The target is a HIT domain-containing protein from Hyphomicrobiales. The site is an exposed β-strand with its neighbouring loops and helices, and our 64-residue minibinder starts out with its first strand paired against that target strand.

Target sequence: MKSSFVLDSRLEMESFPVVGLGLSDVRLMNDCRWPWLILVPRIAQAEEIHHLIFDDQLALLAEINEVAVALEAITGCFKVNIAALGNLVRQLHIHIIARNEDDANWPNPVWGFGERQVYKNGQDRNLVRQLQLKLDQA

Starting binder: MRKRYIAIPLDEFEEDGIKYRIYAYFIKDDEGEYIEIQIFGSNGYAIIIKILDDNRVEVSIEKN

Predicted starting complex, target first:
């Protein structure tokens, strides 16, 4: 039986909610080393982009672009990294990460480097608020 | 699913070894615009308080 969409508990535990777009939840990963967002399409049992119907693939890409533009504008980053890596958490989620040449582990991807540094003292709230202001108008 | 929302953090506290996060969700969907207060516990339970018209609320409990 096909169930409704439920956010994977590991994604929920390791991130903060930001906004819900038409297709996807946007969440901020709780690691202050990088401005690191994930988009989770609210599609039950989705694991891969190429498994989605074409209209959902288009909607997802549009939302990825919208979030990347917002993140770049807010952070002034040098590059945005966009990736879908689901080896541990199989639920489809798209990483959108602001990168700078002086950030942790540059020029390597963020994965597997060091220990997570959780946000403290509400420092995540400013970034979340700025994202909400940019994305709620869409 | 055409649900759009923003999630506003309200508070965070710990009681009896369970960490709680409280958010106000401002939601727009096919039913209109409404507010939910969502309380997430590290024990995997969430309390959802949907604010209705005329000062009424619906409360539900979800297990994640």
């Amino acid at each position: 039986m096909k169930s409704s969409f439920v956010l994977d508990s590991r994604l929920e535990m390791e991130s903060f909610p930001v906004v819900g777009l038409g297709l996807s939840d946007v969440r901020l990963m709780n690691d202050c080393r990088w401005p690191w967002l994930i988009l989770v399409p609210r599609i039950a049992q989705a694991e891969e982009i190429h498994h989605l119907i074409f209209d959902d693939q288009l909607a997802l890409l549009a939302e990825i672009n919208e979030v990347a533009v917002a993140l770049e504008a807010i952070t002034g980053c040098f590059k945005v990294n966009i990736a879908a890596l689901g080896n541990l958490v199989r639920q489809l989620h798209i990483h959108i990460i602001a990168r700078n040449e002086d950030d942790a582990n540059w020029p390597n991807p963020v994965w597997g480097f060091g220990e997570r540094q959780v946000y403290k003292n509400g420092q995540d709230r400013n970034l979340v608020r700025q994202l909400q202001l940019k994305l709620d108008q869409a | 699913m055409r649900k759009r929302y923003i999630a506003i953090p309200l508070d965070e506290f710990e009681e009896d070894g369970i960490k709680y996060r409280i958010y106000a969700y401002f939601i727009k969907d096919d039913e209109g615009e409404y507010i939910e207060i969502q309380i997430f516990g590290s024990n995997g339970y969430a309390i959802i308080i949907k604010i209705l018209d005329d000062n009424r609320v619906e409360v539900s409990i979800e297990k994640n």

All the structures and outcomes here are computed predictions, and none has been checked by experiment. Each variant is made from the best design so far, and its substitutions are kept only if it improves on that design.

## Variant 1

R2K/Y5E/A7H is predicted to be highly detrimental to binding, relative to the starting design. Originally, binder Tyr5 rests on target Val19 and Gly20 and hydrogen-bonds to Asp25, while binder Ala7 sits against target Pro17 and pairs its backbone with Val18. The variant cannot be placed reliably. A glutamate beside Asp25 could be repelled and a histidine could crowd the strand pairing, but neither effect is isolated.

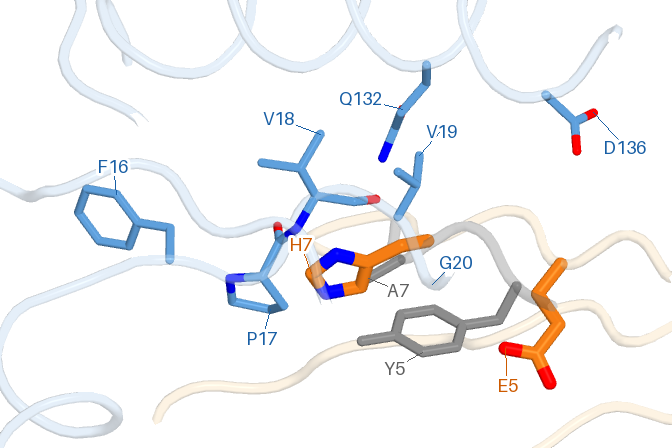
Y5E and A7H laid onto the earlier pose near target Pro17, Val18, Val19 and Gly20, with old side chains gray, new ones orange and target residues blue. These views use one predicted model apiece and draw its polar contacts as dashes; the text goes by what most predictions agree on, which may be fewer bonds.

## Variant 2

R4W/Y25F/F40N: a worse binder, in the prediction. Binder Trp4 keeps the arginine's contact with target Leu21 and adds Gly22, and binder Phe25 lies on target Pro17 as the tyrosine did. Binder Asn40, however, only grazes target Glu12, which the phenylalanine leaned against. That lost packing may outweigh anything the tryptophan adds.

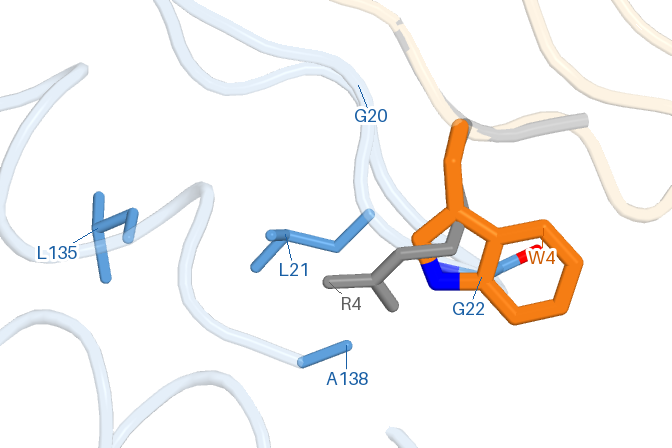
R4W beside target Leu21, Gly22 and Leu135.

## Variant 3

By the model's reckoning, P9F/K19T/E62Y is a stronger binder than the starting design, and all three substitutions are carried forward. Binder position 9 contacts target Arg125 both before and after. A phenyl ring offers an arginine a broad face, and removing a proline may also regularize the first strand. Binder positions 19 and 62 make no lasting target contact in either design, so Phe9 is the likeliest contributor, though it is not tested alone.

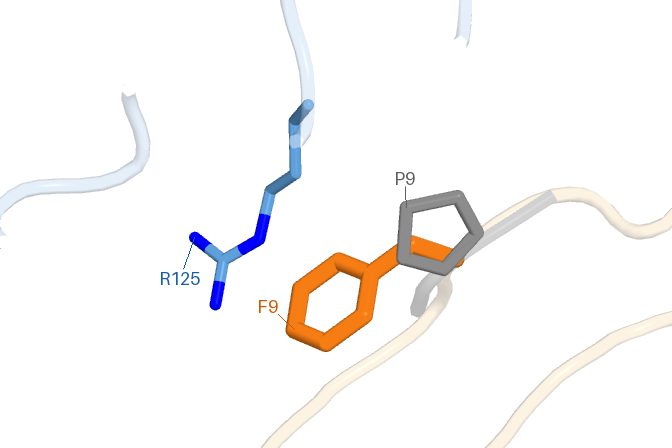
P9F next to target Arg125.

## Variant 4

Predicted affinity for Y25F/S60T goes up, making this the best design so far. Binder Phe25 stays on target Pro17 without the tyrosine's hydroxyl, and binder position 60 has no steady hold on the target as serine or threonine. The gains appear elsewhere: binder Tyr62 now lies against target Glu12 and hydrogen-bonds to it, and binder Ile6 recovers a contact with target Val19 lost in the previous step. Perhaps the sheet settles differently, helped by threonine's preference for strands.

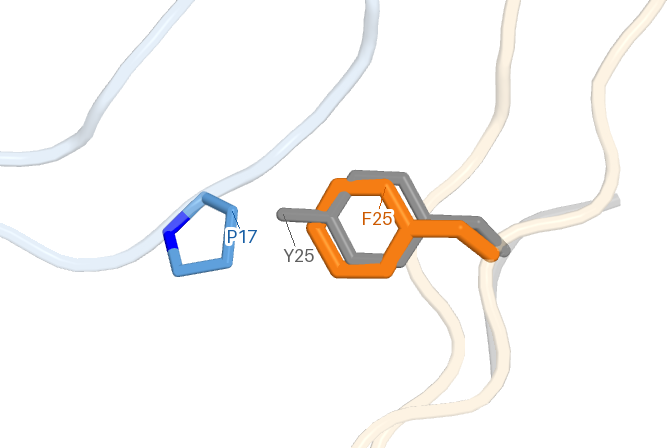
Y25F against target Pro17.

## Variant 5

It would seem that Y5T/A7H leaves predicted affinity far lower. No dependable pose emerges, as in the first variant, which shares His7. Threonine is probably too short to replace binder Tyr5 across target Val19 and Asp25, and histidine may not fit where binder Ala7 meets target Pro17.

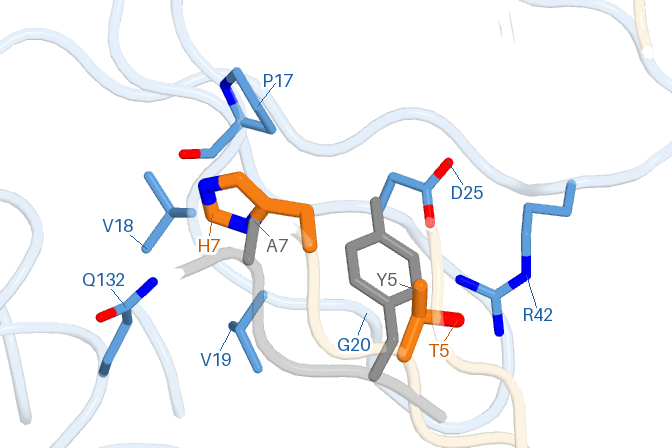
Y5T and A7H near target Pro17, Val19, Gly20 and Asp25.

## Variant 6

F9P/F25Y/Y62E is expected to be very harmful to binding, relative to the best design so far. All three restore starting residues. Binder Pro9 and Tyr25 still touch target Arg125 and Pro17, but binder Glu62 loses the tyrosine's grip on target Glu12. Salt bridges also disappear between the binder's own Glu12 and target Arg125, and between binder Arg21 and target Asp124. A new hydrogen bond from binder Arg4 to the backbone of target Leu135 evidently does not compensate.

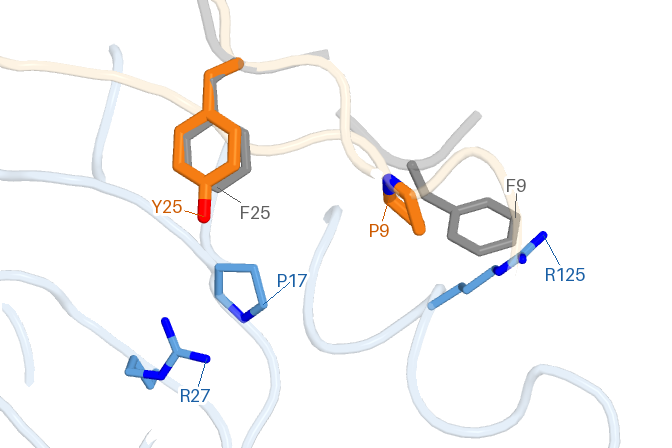
F25Y and F9P with target Pro17, Arg27 and Arg125.

## Variant 7

R2I/Y5F/N64Y: a much worse binder, as modelled. Binder Phe5 preserves the packing and backbone pairing but has no hydroxyl to offer target Asp25. Binder Ile2 gives up the arginine's salt bridge to target Asp56. Binder Tyr64 touches target Glu12 and Met13 but lacks the asparagine's hydrogen bond to that glutamate. Each substitution removes a polar link to a target carboxylate, so the cost may be shared.

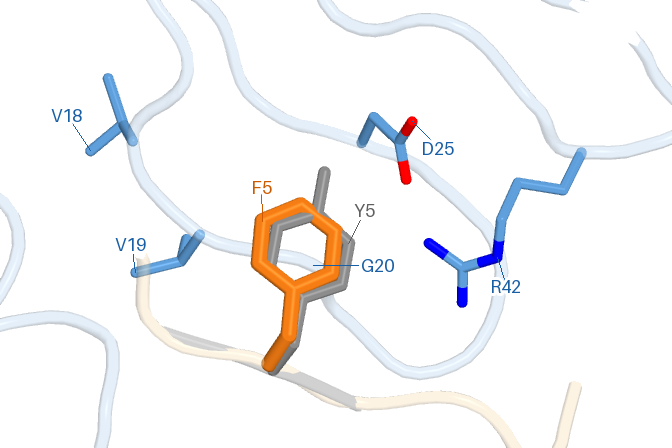
Y5F beside target Val19, Gly20 and Asp25.

## Variant 8

The model makes K3E/F25L a far weaker binder than the best design so far. Binder Lys3 had hydrogen-bonded to target Arg42 through its backbone, which glutamate could also do, and binder Phe25 had covered target Pro17. Leucine may be a poor stand-in for an aromatic ring on proline, but with no trustworthy pose the contacts cannot settle the cause.

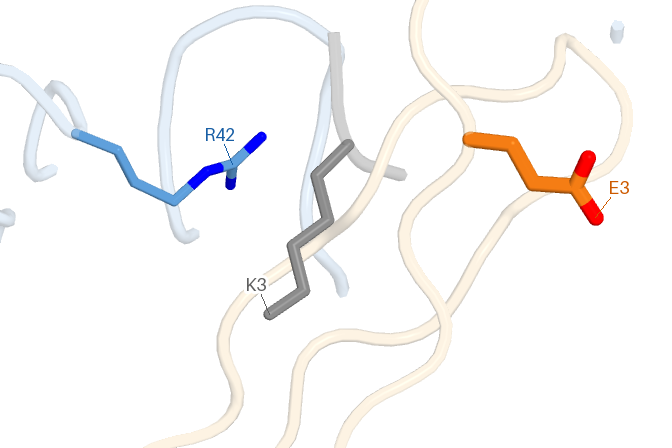
K3E laid onto the earlier pose near target Arg42.

## Variant 9

Predicted affinity for I6Y/F9Q/F40K drops sharply. Binder Ile6 had fitted among target Val19, Gln132 and Asp136, whereas tyrosine keeps only Gln132. Binder Gln9 still touches target Arg125, but the salt bridges to target Asp124 and Arg125 are gone. Binder Lys40 gains a salt bridge to target Glu12 while coming close to target Arg27, whose positive charge may offset the benefit.

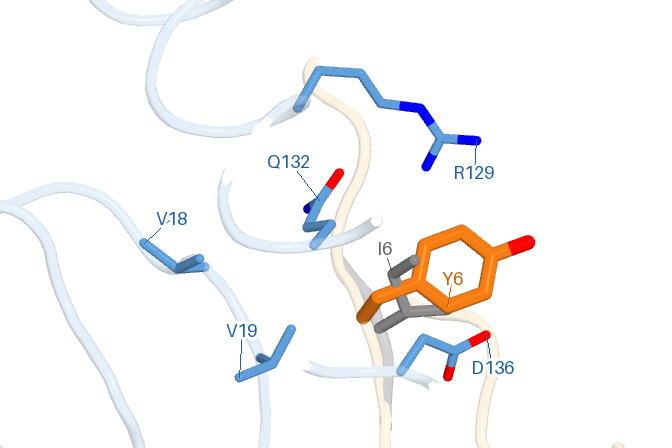
I6Y among target Val19, Gln132 and Asp136.

## Variant 10

Y5F/R21I/Y62A appears to leave computed affinity much lower. Binder Phe5 again loses the hydrogen bond to target Asp25. Binder Ile21 abandons the arginine's packing with target Phe16 and its salt bridge to Asp124, and binder Ala62 no longer reaches target Glu12. As in variant 7, trading several polar partners for hydrophobic side chains seems ill suited to these acidic residues.

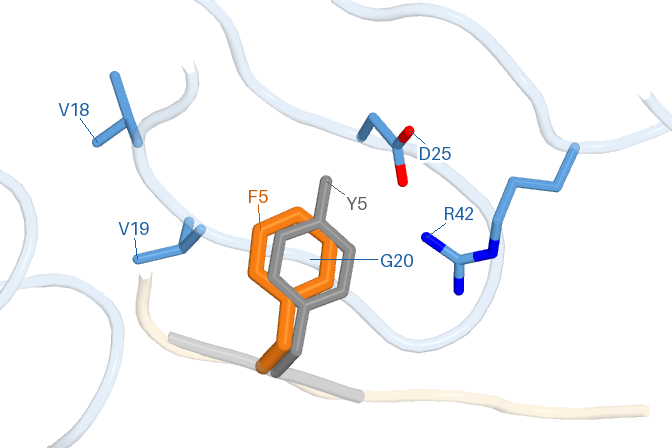
Y5F with target Val19, Gly20, Asp25 and Arg42.

## Variant 11

A7Q/Y62T is likely, on the model's evidence, to be strongly detrimental to binding. The binder finds no well-defined position on the target. Glutamine may be too long for the space binder Ala7 occupies by target Pro17, and threonine at binder position 62 is probably too short to reach target Glu12.

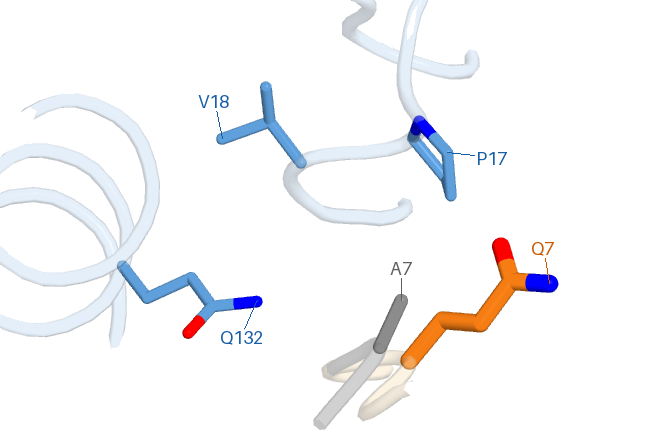
A7Q near target Pro17, Val18 and Gln132.

## Variant 12

R4H/A7W: a far poorer binder by prediction. Once more there is no reliable pose. Binder position 4, which lies on target Leu21, accepted even tryptophan in variant 2 without losing the pose. Suspicion therefore falls on binder Trp7, whose bulk could prise the paired strands apart.

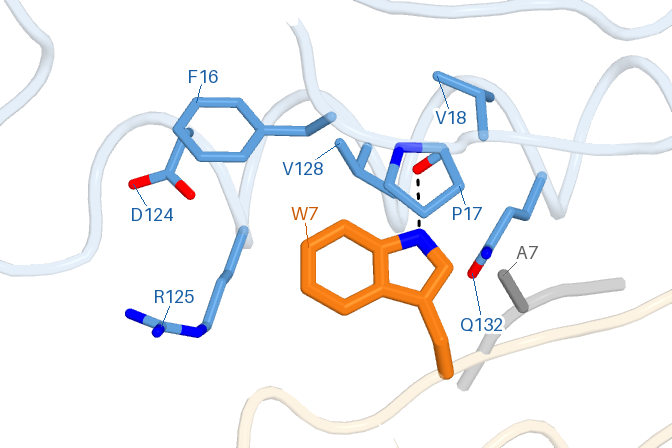
A7W amid target Phe16, Pro17, Val18, Val128 and Gln132.

## Variant 13

By the model's estimate, F25Y/E31D/Y62E binds much more weakly than the best design so far. Binder Tyr25 retains target Pro17, and binder loop position 31 has no steady target contact either way. The visible loss is at binder position 62, where a tyrosine bonded to target Glu12 becomes a like-charged glutamate. This echoes variant 6 with Phe9 left in place, although the restored hydroxyl at position 25 could contribute in both.

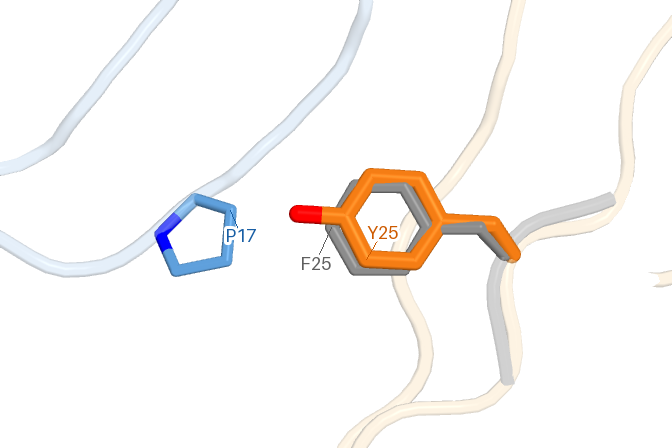
F25Y against target Pro17.

## Variant 14

Predicted affinity for R2K/N64D falls steeply. Binder Lys2 keeps the positive charge but neither the arginine's salt bridge to target Asp56 nor its contact with Gly22. Binder Asp64 lets go of target Ser9, Glu12 and Met13, plausibly through repulsion by the glutamate. Binder Tyr62 also loses its hydrogen bond there, so two conservative-looking changes disturb more than their own contacts.

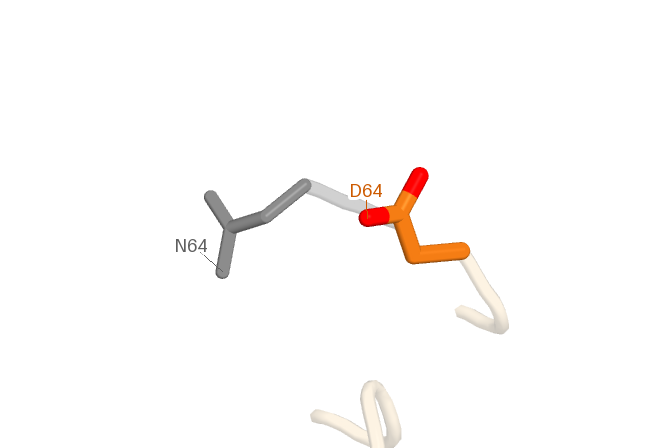
N64D with the old binder laid onto the new pose and no target residue near enough to draw.

## Variant 15

It seems that R2A/F40K/Y62N leaves modelled affinity far lower. Binder Ala2 loses target Gly22 and Asp56, and neither binder Lys40 nor Asn62 holds target Glu12 as the aromatic rings did. The binder shifts, and its Arg4 and Ile6 come away from target Leu21 and Val19. Removing anchors on both flanks probably loosens the strand between them.

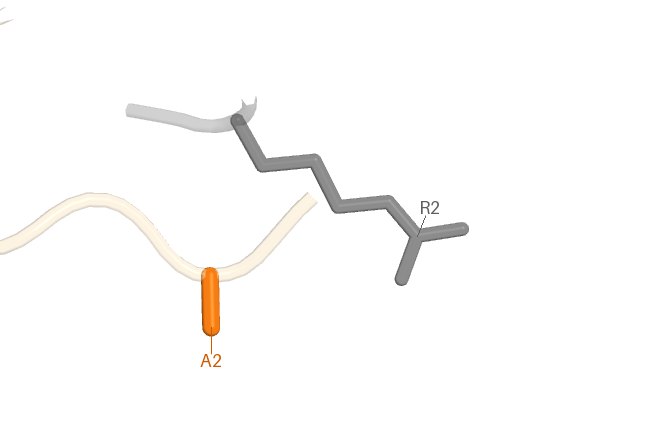
R2A with the old binder laid onto the new pose, too far from any target residue for one to be drawn.

## Variant 16

K3W/Y5T is predicted to hurt binding severely, relative to the best design so far. Binder Trp3 lies against target Gly22 and Arg42 but loses the backbone hydrogen bond to Arg42. Binder Thr5 keeps its backbone pairing with target Gly20 while forfeiting all the tyrosine's packing and its bond to Asp25. Backbone pairing alone appears insufficient at this position.

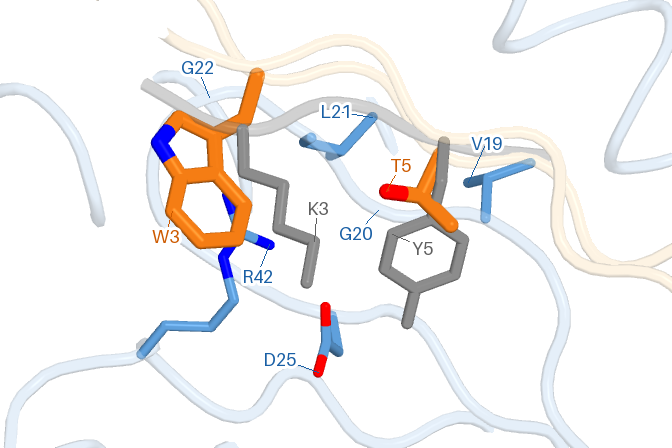
K3W and Y5T near target Gly20, Gly22, Asp25 and Arg42.

## Variant 17

A7K/Y62E/N64D: a much worse binder, according to the model. No convincing pose is found, so we can reason only from the old contacts. Lysine puts a long, charged chain where binder Ala7 met target Pro17, and both hydrogen-bond partners of target Glu12 become acids that should repel it.

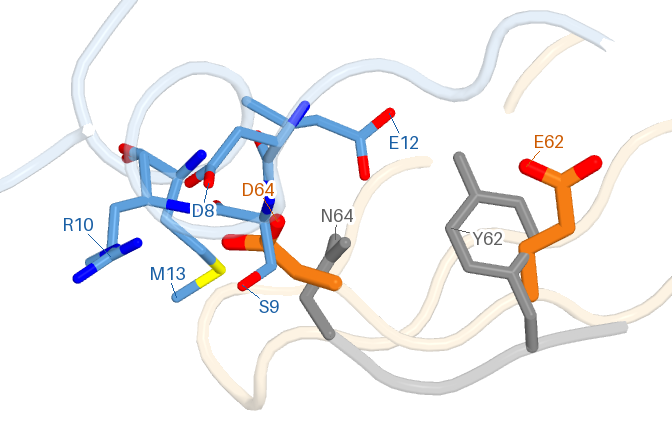
N64D and Y62E laid onto the earlier pose beside target Ser9, Glu12 and Met13.

## Variant 18

By the model's reckoning, K3Y/A7V is about as good a binder as the best design so far, and it is not kept. Binder Tyr3 adds packing and a further hydrogen bond to target Arg42, plus backbone pairing with Gly22. Binder Val7 retains target Pro17 and Gln132 but loses the backbone bond to Val18, and binder Ile6 slips off target Val19 and Gln132. The gains and losses may simply cancel.

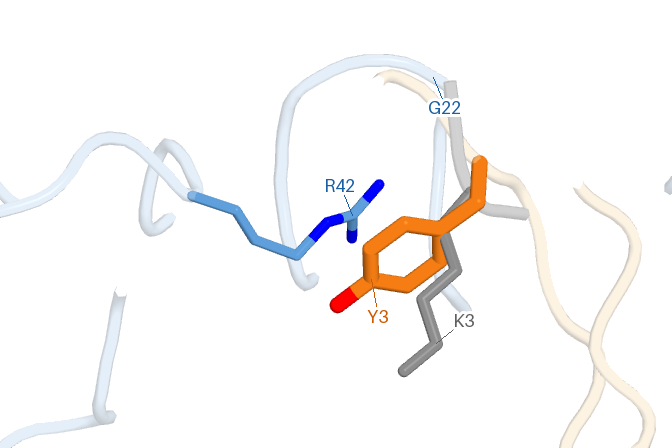
K3Y beside target Gly22 and Arg42.

## The final design

The best design overall is variant 4, which carries P9F/K19T/Y25F/S60T/E62Y. It has a confidently modelled interface and is predicted to bind far better than the starting design.

Final binder: MRKRYIAIFLDEFEEDGITYRIYAFFIKDDEGEYIEIQIFGSNGYAIIIKILDDNRVEVTIYKN

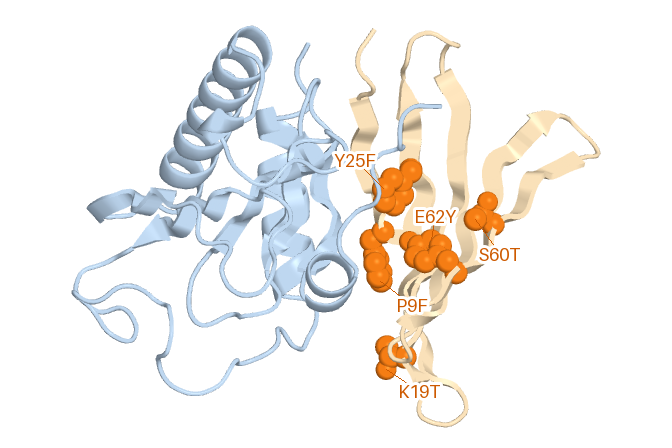
The whole final complex, with the target pale blue, the binder pale orange and side chains that differ from the start as orange spheres.

## What this target wants

The predictions favor a binder strand whose backbone pairs with target Val18 and Gly20. Since substitutions always come in groups, the preferences at single positions are inferences. Binder position 5 is best served by tyrosine, with a ring for target Val19 and a hydroxyl for Asp25, and binder position 6 by isoleucine. Position 7 should stay small: valine is tolerated alongside Tyr3, but every variant with histidine, glutamine, lysine or tryptophan there lacks a reliable pose.

Around that strand, the models favor aromatic binder residues: Phe9 on target Arg125, Tyr23 and Phe25 on target Pro17, and Phe40 and Tyr62 on target Glu12. That glutamate also takes neutral hydrogen-bond donors, binder Tyr62 and Asn64. Salt bridges complete the interface, from binder Arg2, Glu12 and Arg21 to target Asp56, Arg125 and Asp124 respectively. The predictions argue against bulk at binder position 7, acids facing target Glu12, and substitutions that strip the target's carboxylates of their partners, even ones as mild as tyrosine to phenylalanine or arginine to lysine.